# Editing a minibinder against a polymerase beta nucleotidyltransferase domain

The target was a polymerase beta nucleotidyltransferase domain-containing protein from Alteromonadales.

Target sequence: MAVRSQEKLINDIRSLVLEQCQGIKLIYLFGSQANEQSNSQSDIDIAILGASKFDPVARWQWQNELAIALKNDVDLVDLLSASTVMQNQVIHHGMCIYDAANYVAVFEMQVMSMYQHLNVERADILKQHMSLTNE

Starting binder, 81 residues: MKEDVRELMERAKDFYEEFMEYARRKGLSEEVIEFFRFMYERMVRLEKQVLKLDDETIMRRFEPLVRNFMEQMEEVIEALQ

Predicted complex (target, then binder):
Amino acid sequence: MAVRSQEKLINDIRSLVLEQCQGIKLIYLFGSQANEQSNSQSDIDIAILGASKFDPVARWQWQNELAIALKNDVDLVDLLSASTVMQNQVIHHGMCIYDAANYVAVFEMQVMSMYQHLNVERADILKQHMSLTNE
Amino acid sequence: MKEDVRELMERAKDFYEEFMEYARRKGLSEEVIEFFRFMYERMVRLEKQVLKLDDETIMRRFEPLVRNFMEQMEEVIEALQ
Repeated sequence: MAVRSQEKLINDIRSLVLEQCQGIKLIYLFGSQANEQSNSQSDIDIAILGASKFDPVARWQWQNELAIALKNDVDLVDLLSASTVMQNQVIHHGMCIYDAANYVAVFEMQVMSMYQHLNVERADILKQHMSLTNE
Repeated sequence: MKEDVRELMERAKDFYEEFMEYARRKGLSEEVIEFFRFMYERMVRLEKQVLKLDDETIMRRFEPLVRNFMEQMEEVIEALQ
């Protein structure tokens, strides 16, 4: 079968990000994986982590370079610039495809801990409203 | 520290399995079930990587995460009684 597998996509993304971007500690693939069987117009959603927030100009340039190389629209998210809710969506629905030095454990524990705290404070509200926006 | 993490995870597993059986019997919402399934599955996946970290990080980050997980399951059960 000549269909691009998720494994090939992951390998391509990992190689391209590590070649084109600097300071990468983690890479996640997330988002539109549920639409793989639909039209290939779906965005490729990539999240990255560095030691600190990435320069927005550099992130934008990397996003454009990745889009050209992957022949798809690319949304490149800087995890340190994202909200706790977005961070949780990435670790919940995404897949860590690169970890430079065991950073995934510390990062995901921090996100999970912050998400636990948020849930406890807003349990009633979250039950009523999170079912409408949980993706 | 390895033995403490393993013991804590075994307790979490026992709580989780009991909670999921309760959730099935009582018909809890899919959102609640998915929340705890997500948390448990992630904790299990992280355990091996967490054991490579220093003891202080494990005590300050991982152990409270697992204890809070068990407490949240207890709170759900108590709220429905």

The site was a mostly helical surface, with I91 and H92 on one side and A105 through Q116 on the other. The binder met it mainly through helices 2 and 3. Below, residues numbered up to 81 belong to the binder, and higher numbers to the target.

All structures and binding outcomes were computed, not measured. Each mutant was built on and compared with the template, the best design up to that point.

## 1. T57D

T57, in binder helix 3, had no lasting contact with the target. The edit was flagged as probably binding more loosely than the template, and was dropped. D57 also stayed clear of the target. Elsewhere, V50 lost target M109, while M39, R42 and M43 gained contacts. These shifts offered no clear explanation.

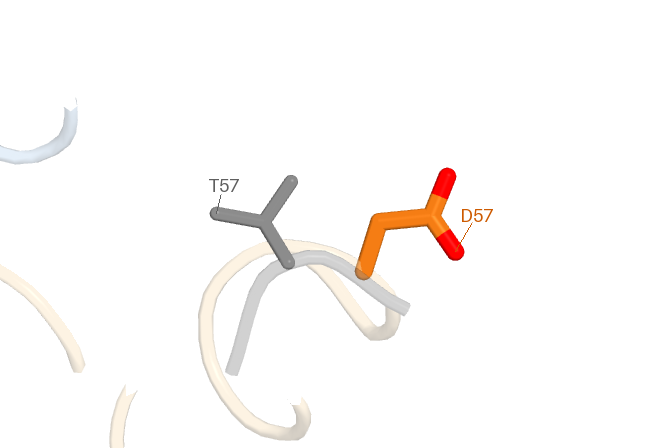
T57D, with the old binder laid onto the new pose and no target residue near enough to draw; close-ups show old side chains gray, new ones orange and target residues blue. These views use one predicted model apiece and draw its polar contacts as dashes; the description keeps to bonds found in a majority of the models.

## 2. M39K

M39, in helix 2, lay against target M112 and Q116. With M39K in place, the binder was predicted to underperform the template by a wide margin, and the edit was discarded. The complex could not be modelled reliably. A charge beside the nonpolar M112 may have been costly to bury.

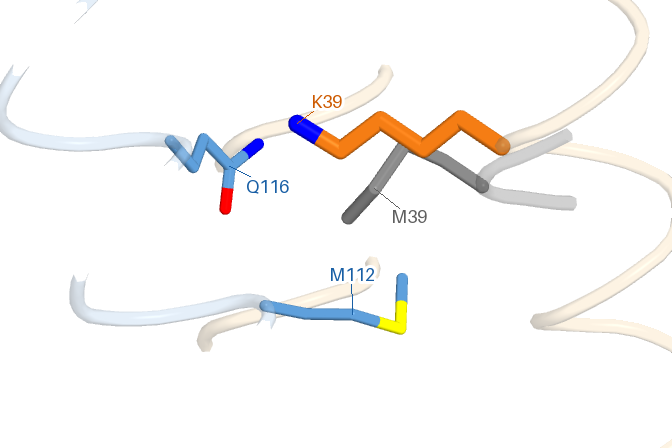
M39K with target M112 and Q116.

## 3. M39Y

The same methionine, resting on M112 and Q116, became tyrosine. Against the target, this form was predicted to perform worse than the template, so methionine stayed. Y39 touched the same residues, leaving the loss unexplained by contacts. A rigid ring perhaps fitted less well than a flexible chain.

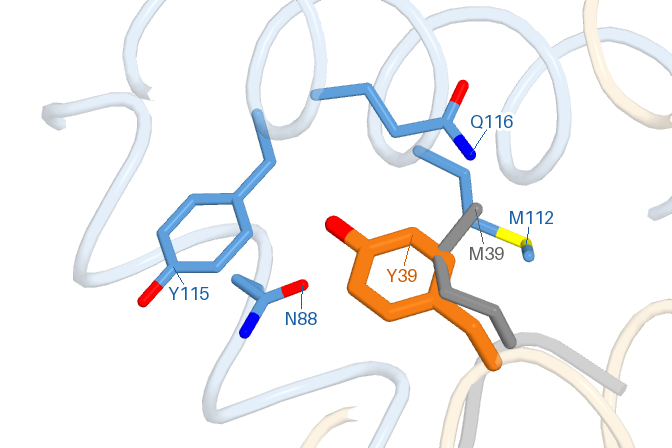
M39Y with target N88, M112, Y115 and Q116.

## 4. Q49R

Q49, in helix 2, only grazed target N102, V104 and A105. The predicted consequence of Q49R was strengthened binding, and this mutant became the template. R49 formed a salt bridge with D99, hydrogen-bonded to N102 and leaned on V104. Q72 also settled against Q116, while L46 left A105. Arginine's reach and charge probably put a marginal position to use.

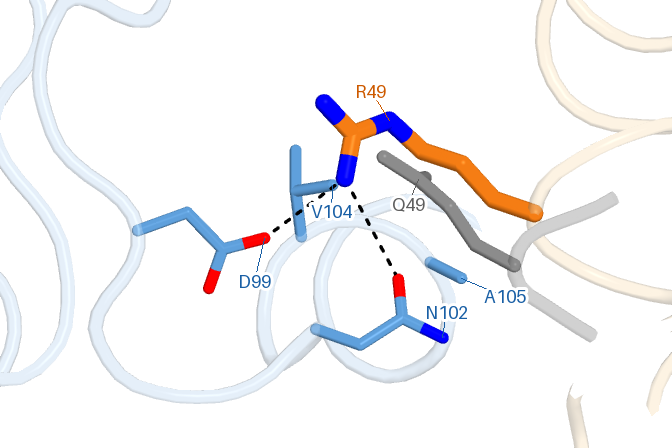
Q49R with target D99, N102, V104 and A105.

## 5. V50I and L65N

V50 touched target M109. L65, in helix 3, covered M109, M112 and S113 and made a backbone hydrogen bond with Q116. After both edits, the binder was expected to bind far more loosely, and neither was kept. No dependable binding geometry emerged. Asparagine plausibly suited the methionine patch poorly, but the two effects could not be separated.

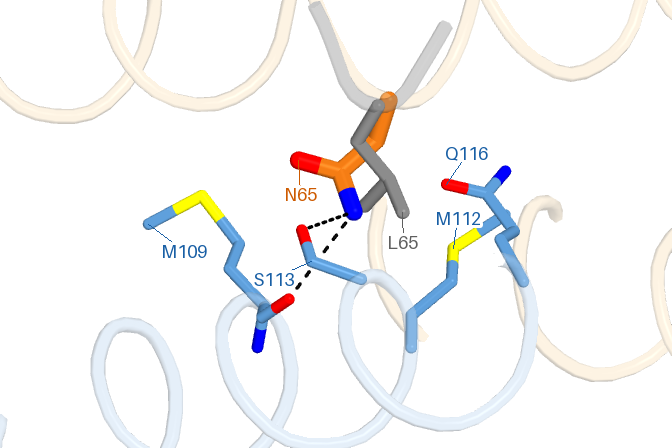
L65N with target M109, M112, S113 and Q116.

## 6. F38Q

F38, in helix 2, rested against target N88, I91 and H92. It seemed that F38Q left predicted affinity where it was, and the template stood. Q38 kept contact with H92 and hydrogen-bonded to H93. That polar bond may have offset the lost ring.

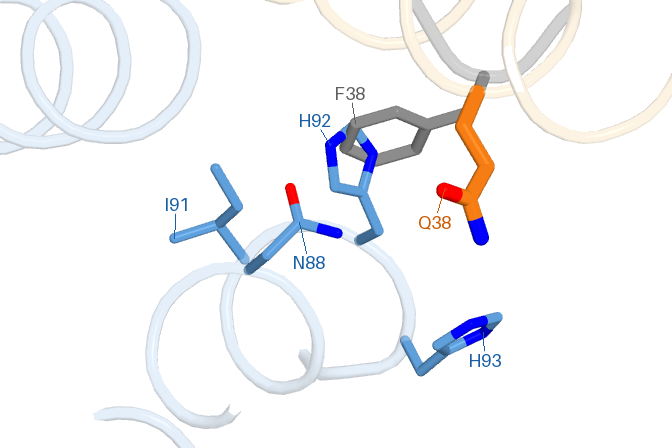
F38Q with target N88, I91, H92 and H93.

## 7. F69H

F69, in helix 3, just brushed target Q116. The edit was flagged as probably indistinguishable from the template in binding, and was not adopted. H69 was equally peripheral, which likely explained the tolerance, although L46 lost contact with E108.

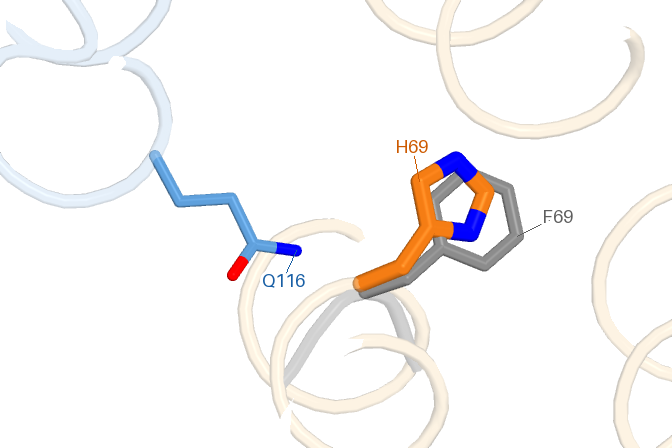
F69H with target Q116.

## 8. F38Q and M39Q

F38 lay on target N88, I91 and H92, and M39 on M112 and Q116. With both glutamines in place, the binder was predicted to outperform the template, and replaced it. Q38 made hydrogen bonds with H92 and H93, and Q39 with Q116, though Q72 no longer pressed against Q116.

Since F38Q alone had been neutral, the gain probably came from M39Q or from the pairing. Unlike lysine or tyrosine, glutamine offered an uncharged polar group on a chain of roughly methionine's size.

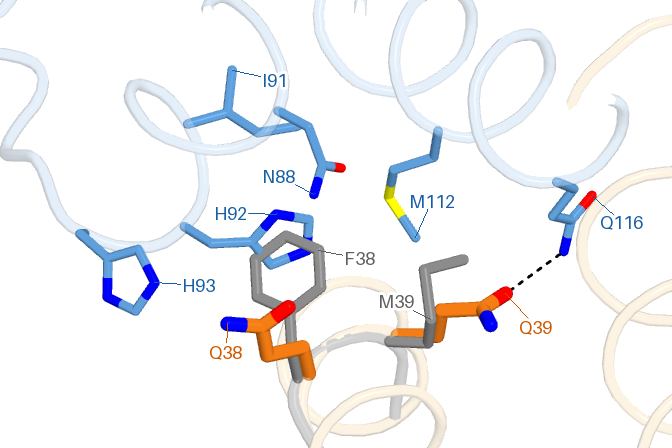
F38Q and M39Q with target N88, I91, H92, H93, M112 and Q116.

## 9. F36M

F36, in helix 2, made no persistent target contact. The F36M form was predicted to perform worse than the template and was set aside. M36 made none either, but Q38 lost its hydrogen bonds with target H92 and H93. The phenylalanine may have helped hold helix 2 in position.

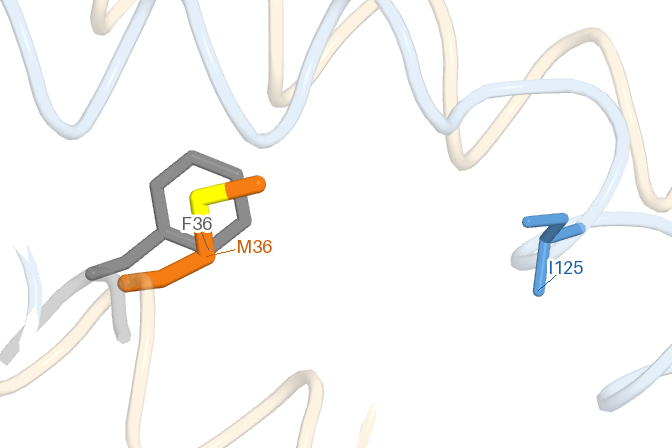
F36M with target I125.

## 10. F35Y

F35, in helix 2, sat against target Y115. The predicted consequence of F35Y was preserved binding, so the template was retained. Y35 kept Y115 and reached E121. V32 met I125, Q72 met R122, and E75 formed a salt bridge with R122. These outlying contacts apparently added little.

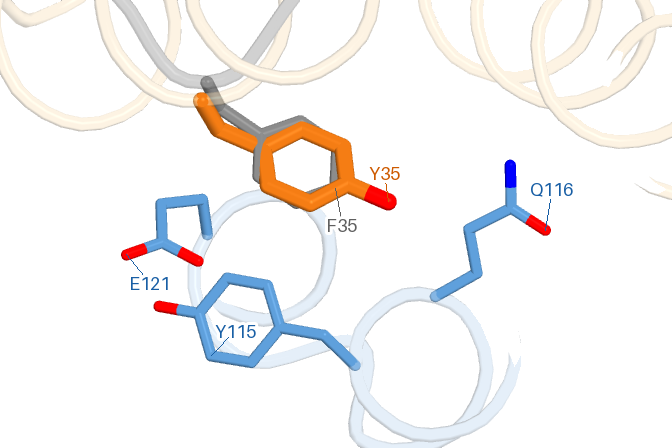
F35Y with target Y115, Q116 and E121.

## 11. F69H

F69, still skimming target Q116, was changed to histidine in the newer template. After this edit, the binder was expected to bind as before, and phenylalanine stayed. H69 remained at the fringe, while F35 gained Q116 and Q39 gained M112. Again, the position seemed to contribute little.

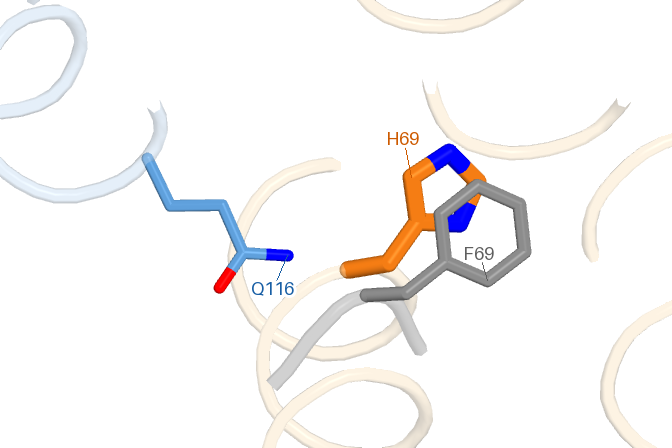
F69H with target Q116.

## 12. L65M

L65 lay across target M109, M112, S113 and Q116. It seemed that L65M left predicted affinity lower, and the edit was rejected. M65 kept M109, M112 and the backbone bond with Q116, but lost the packing against S113 and Q116. V50 also left M109, while V32 and A79 reached L126 and K127. Leucine's shape probably filled this patch better.

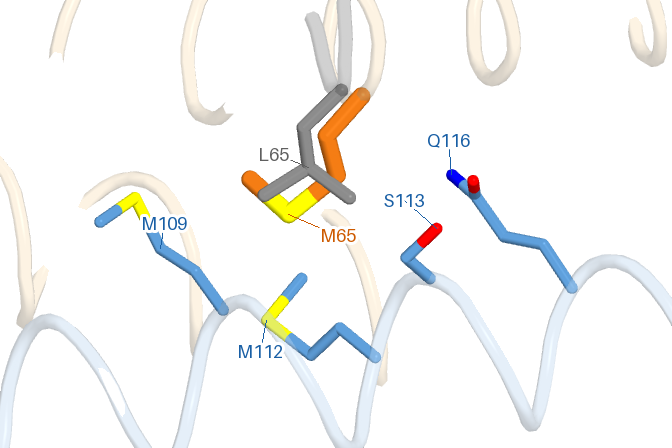
L65M with target M109, M112, S113 and Q116.

## 13. L46F and L65M

L46, in helix 2, touched target E108, and L65 covered the patch around M109 and M112. The pair was flagged as probably binding far more loosely than the template, and was dropped. The model gave no trustworthy placement. Because L65M alone had cost less, the bulky F46 likely added to the damage, perhaps by crowding the target helix.

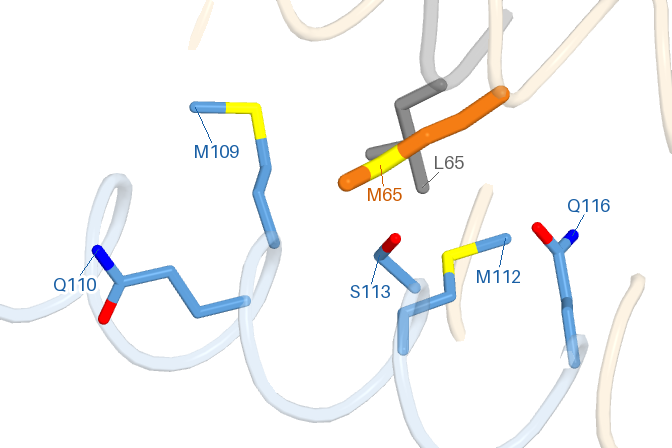
L65M with target M109, Q110, M112, S113 and Q116.

## 14. Q72G

Q72, in helix 3, hydrogen-bonded to the backbone of target Q116. With Q72G in place, the binder was predicted to underperform the template, so glutamine stayed. G72 had no stable target contact, and R49 lost its backbone bond with N102. Glycine probably removed a useful anchor and may have loosened the helix.

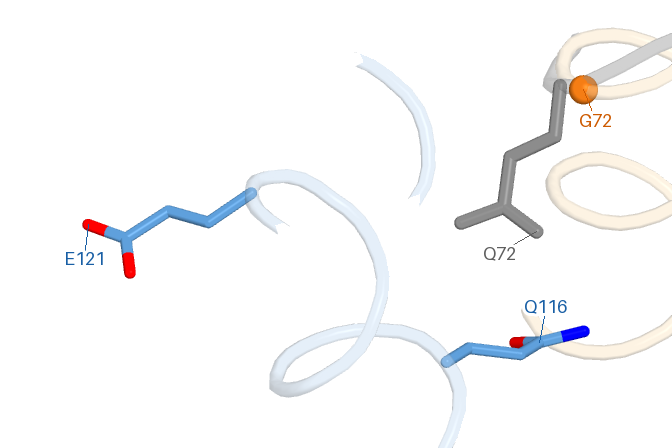
Q72G with target Q116 and E121.

## 15. R42G

R42, in helix 2, hydrogen-bonded to the backbone of target I91, formed a salt bridge with E108 and lay against M112. The R42G form was predicted to perform better than the template, and became the new one. G42 scarcely reached H92 and M112, but R45, a helical turn away, took over the bonds to I91 and E108. R61 gained V106, while Q38 and R49 lost backbone bonds with H92 and N102. The handover probably explained why R42 was dispensable, though not clearly why the design improved.

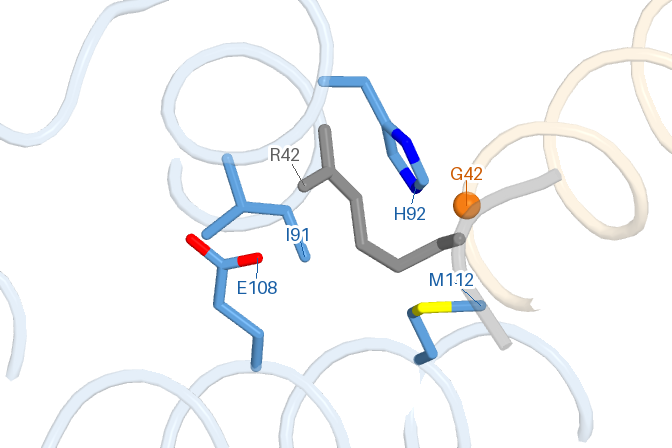
R42G with target I91, H92, E108 and M112.

## 16. G42K

G42 made only glancing contact with target H92 and M112. The predicted consequence of G42K was preserved binding, and glycine was kept. K42 took the I91 hydrogen bond and E108 salt bridge from R45 and touched H92 and M112. Q39 gained M112, and L46 gained A105. Either position could apparently supply the positive charge, and small size alone did not explain glycine's earlier gain.

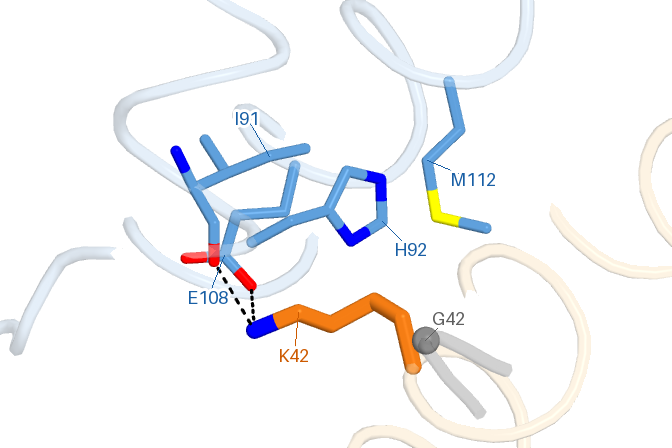
G42K with target I91, H92, E108 and M112.

## 17. F35Y

F35 now touched target Y115 and Q116. After F35Y, the binder was expected to bind as before, leaving the template unchanged. Y35 held Y115 and traded Q116 for E121. L46 gained A105 and M112, and R49 paired with E108, while V50 and L65 lost M109 and R61 lost V106. Either ring seemed adequate beside Y115.

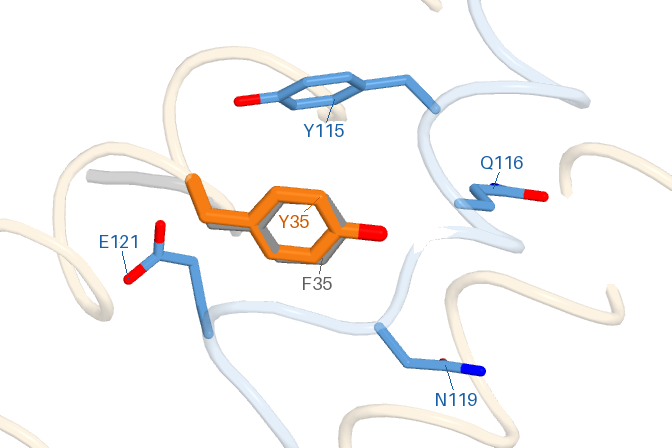
F35Y with target Y115, Q116, N119 and E121.

## 18. L53W

L53, in the loop between helices 2 and 3, rested on target V106. It seemed that L53W left predicted affinity lower, and leucine was retained. W53 met N102 instead. V50 and L65 lost M109 and R61 lost V106, while L46 gained A105 and R49 paired with E108. Similar shifts had been neutral in mutant 17, so the likelier cause was tryptophan's poor fit at V106.

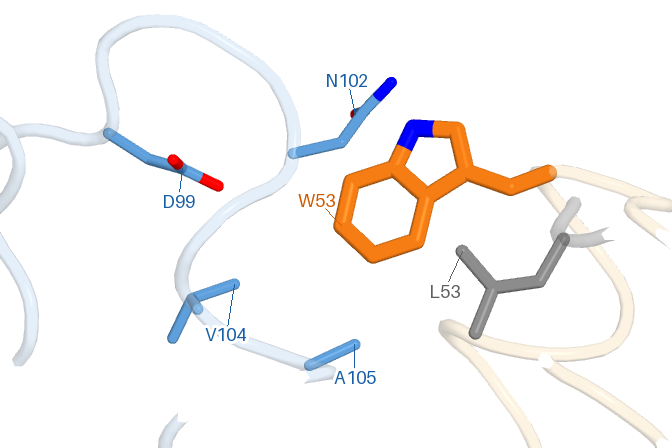
L53W, with the old binder laid onto the new pose, and target D99, N102, V104 and A105.

## 19. Q39I and L65I

Q39 hydrogen-bonded to target Q116, and L65 covered M109, M112 and S113. The pair was flagged as probably binding far more loosely than the template, and was discarded. I39 only skimmed its target neighbours, and I65 lost S113. N68 also let go of Q116 and R61 of V106, despite new contacts from Q38, L46 and R49. Losing hydrogen bonds to Q116 and adding β-branched residues to both helices may each have mattered, but neither edit was tested alone.

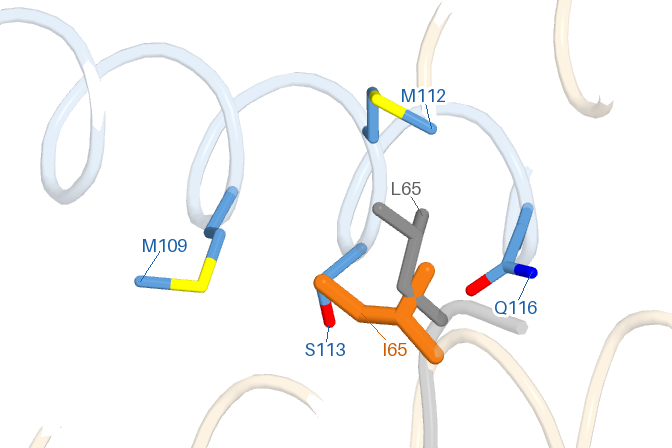
L65I with target M109, M112, S113 and Q116.

## The resulting design

Mutant 15 was the best overall, carrying F38Q, M39Q, R42G and Q49R. It was predicted to bind far better than the starting binder, with a confidently modelled interface.

Final sequence: MKEDVRELMERAKDFYEEFMEYARRKGLSEEVIEFFRQQYEGMVRLEKRVLKLDDETIMRRFEPLVRNFMEQMEEVIEALQ

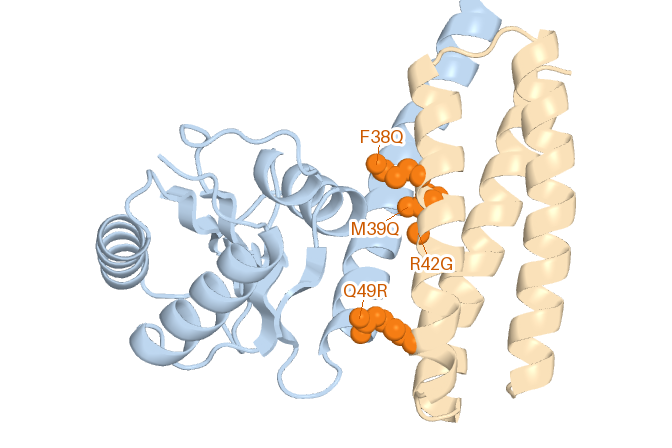
The final complex, with the target pale blue, the binder pale orange and side chains that differ from the start as orange spheres.

## What the target wanted

The predictions favored a nonpolar centre over target V106, M109 and M112, supplied by binder L46, V50, L53, F62 and L65. Leucine was preferred at 65, where every mutant with a replacement fared worse. An aromatic ring at 35, phenylalanine or tyrosine, suited target Y115.

Around that centre, they favored neutral hydrogen-bonding side chains: Q39, N68 and Q72 at target Q116, and Q38 near N88, H92 and H93. A positive residue served target E108 and the I91 backbone, either R45 alongside G42 or a lysine at 42. Arginine was favored at 49, although its bonds to D99 and N102 did not persist in the final model, where it lay against V104.

The predictions argued against lysine or tyrosine at 39, glycine at 72, tryptophan at 53 and probably phenylalanine at 46. They also disfavored T57D and F36M, so even positions without direct target contact called for care.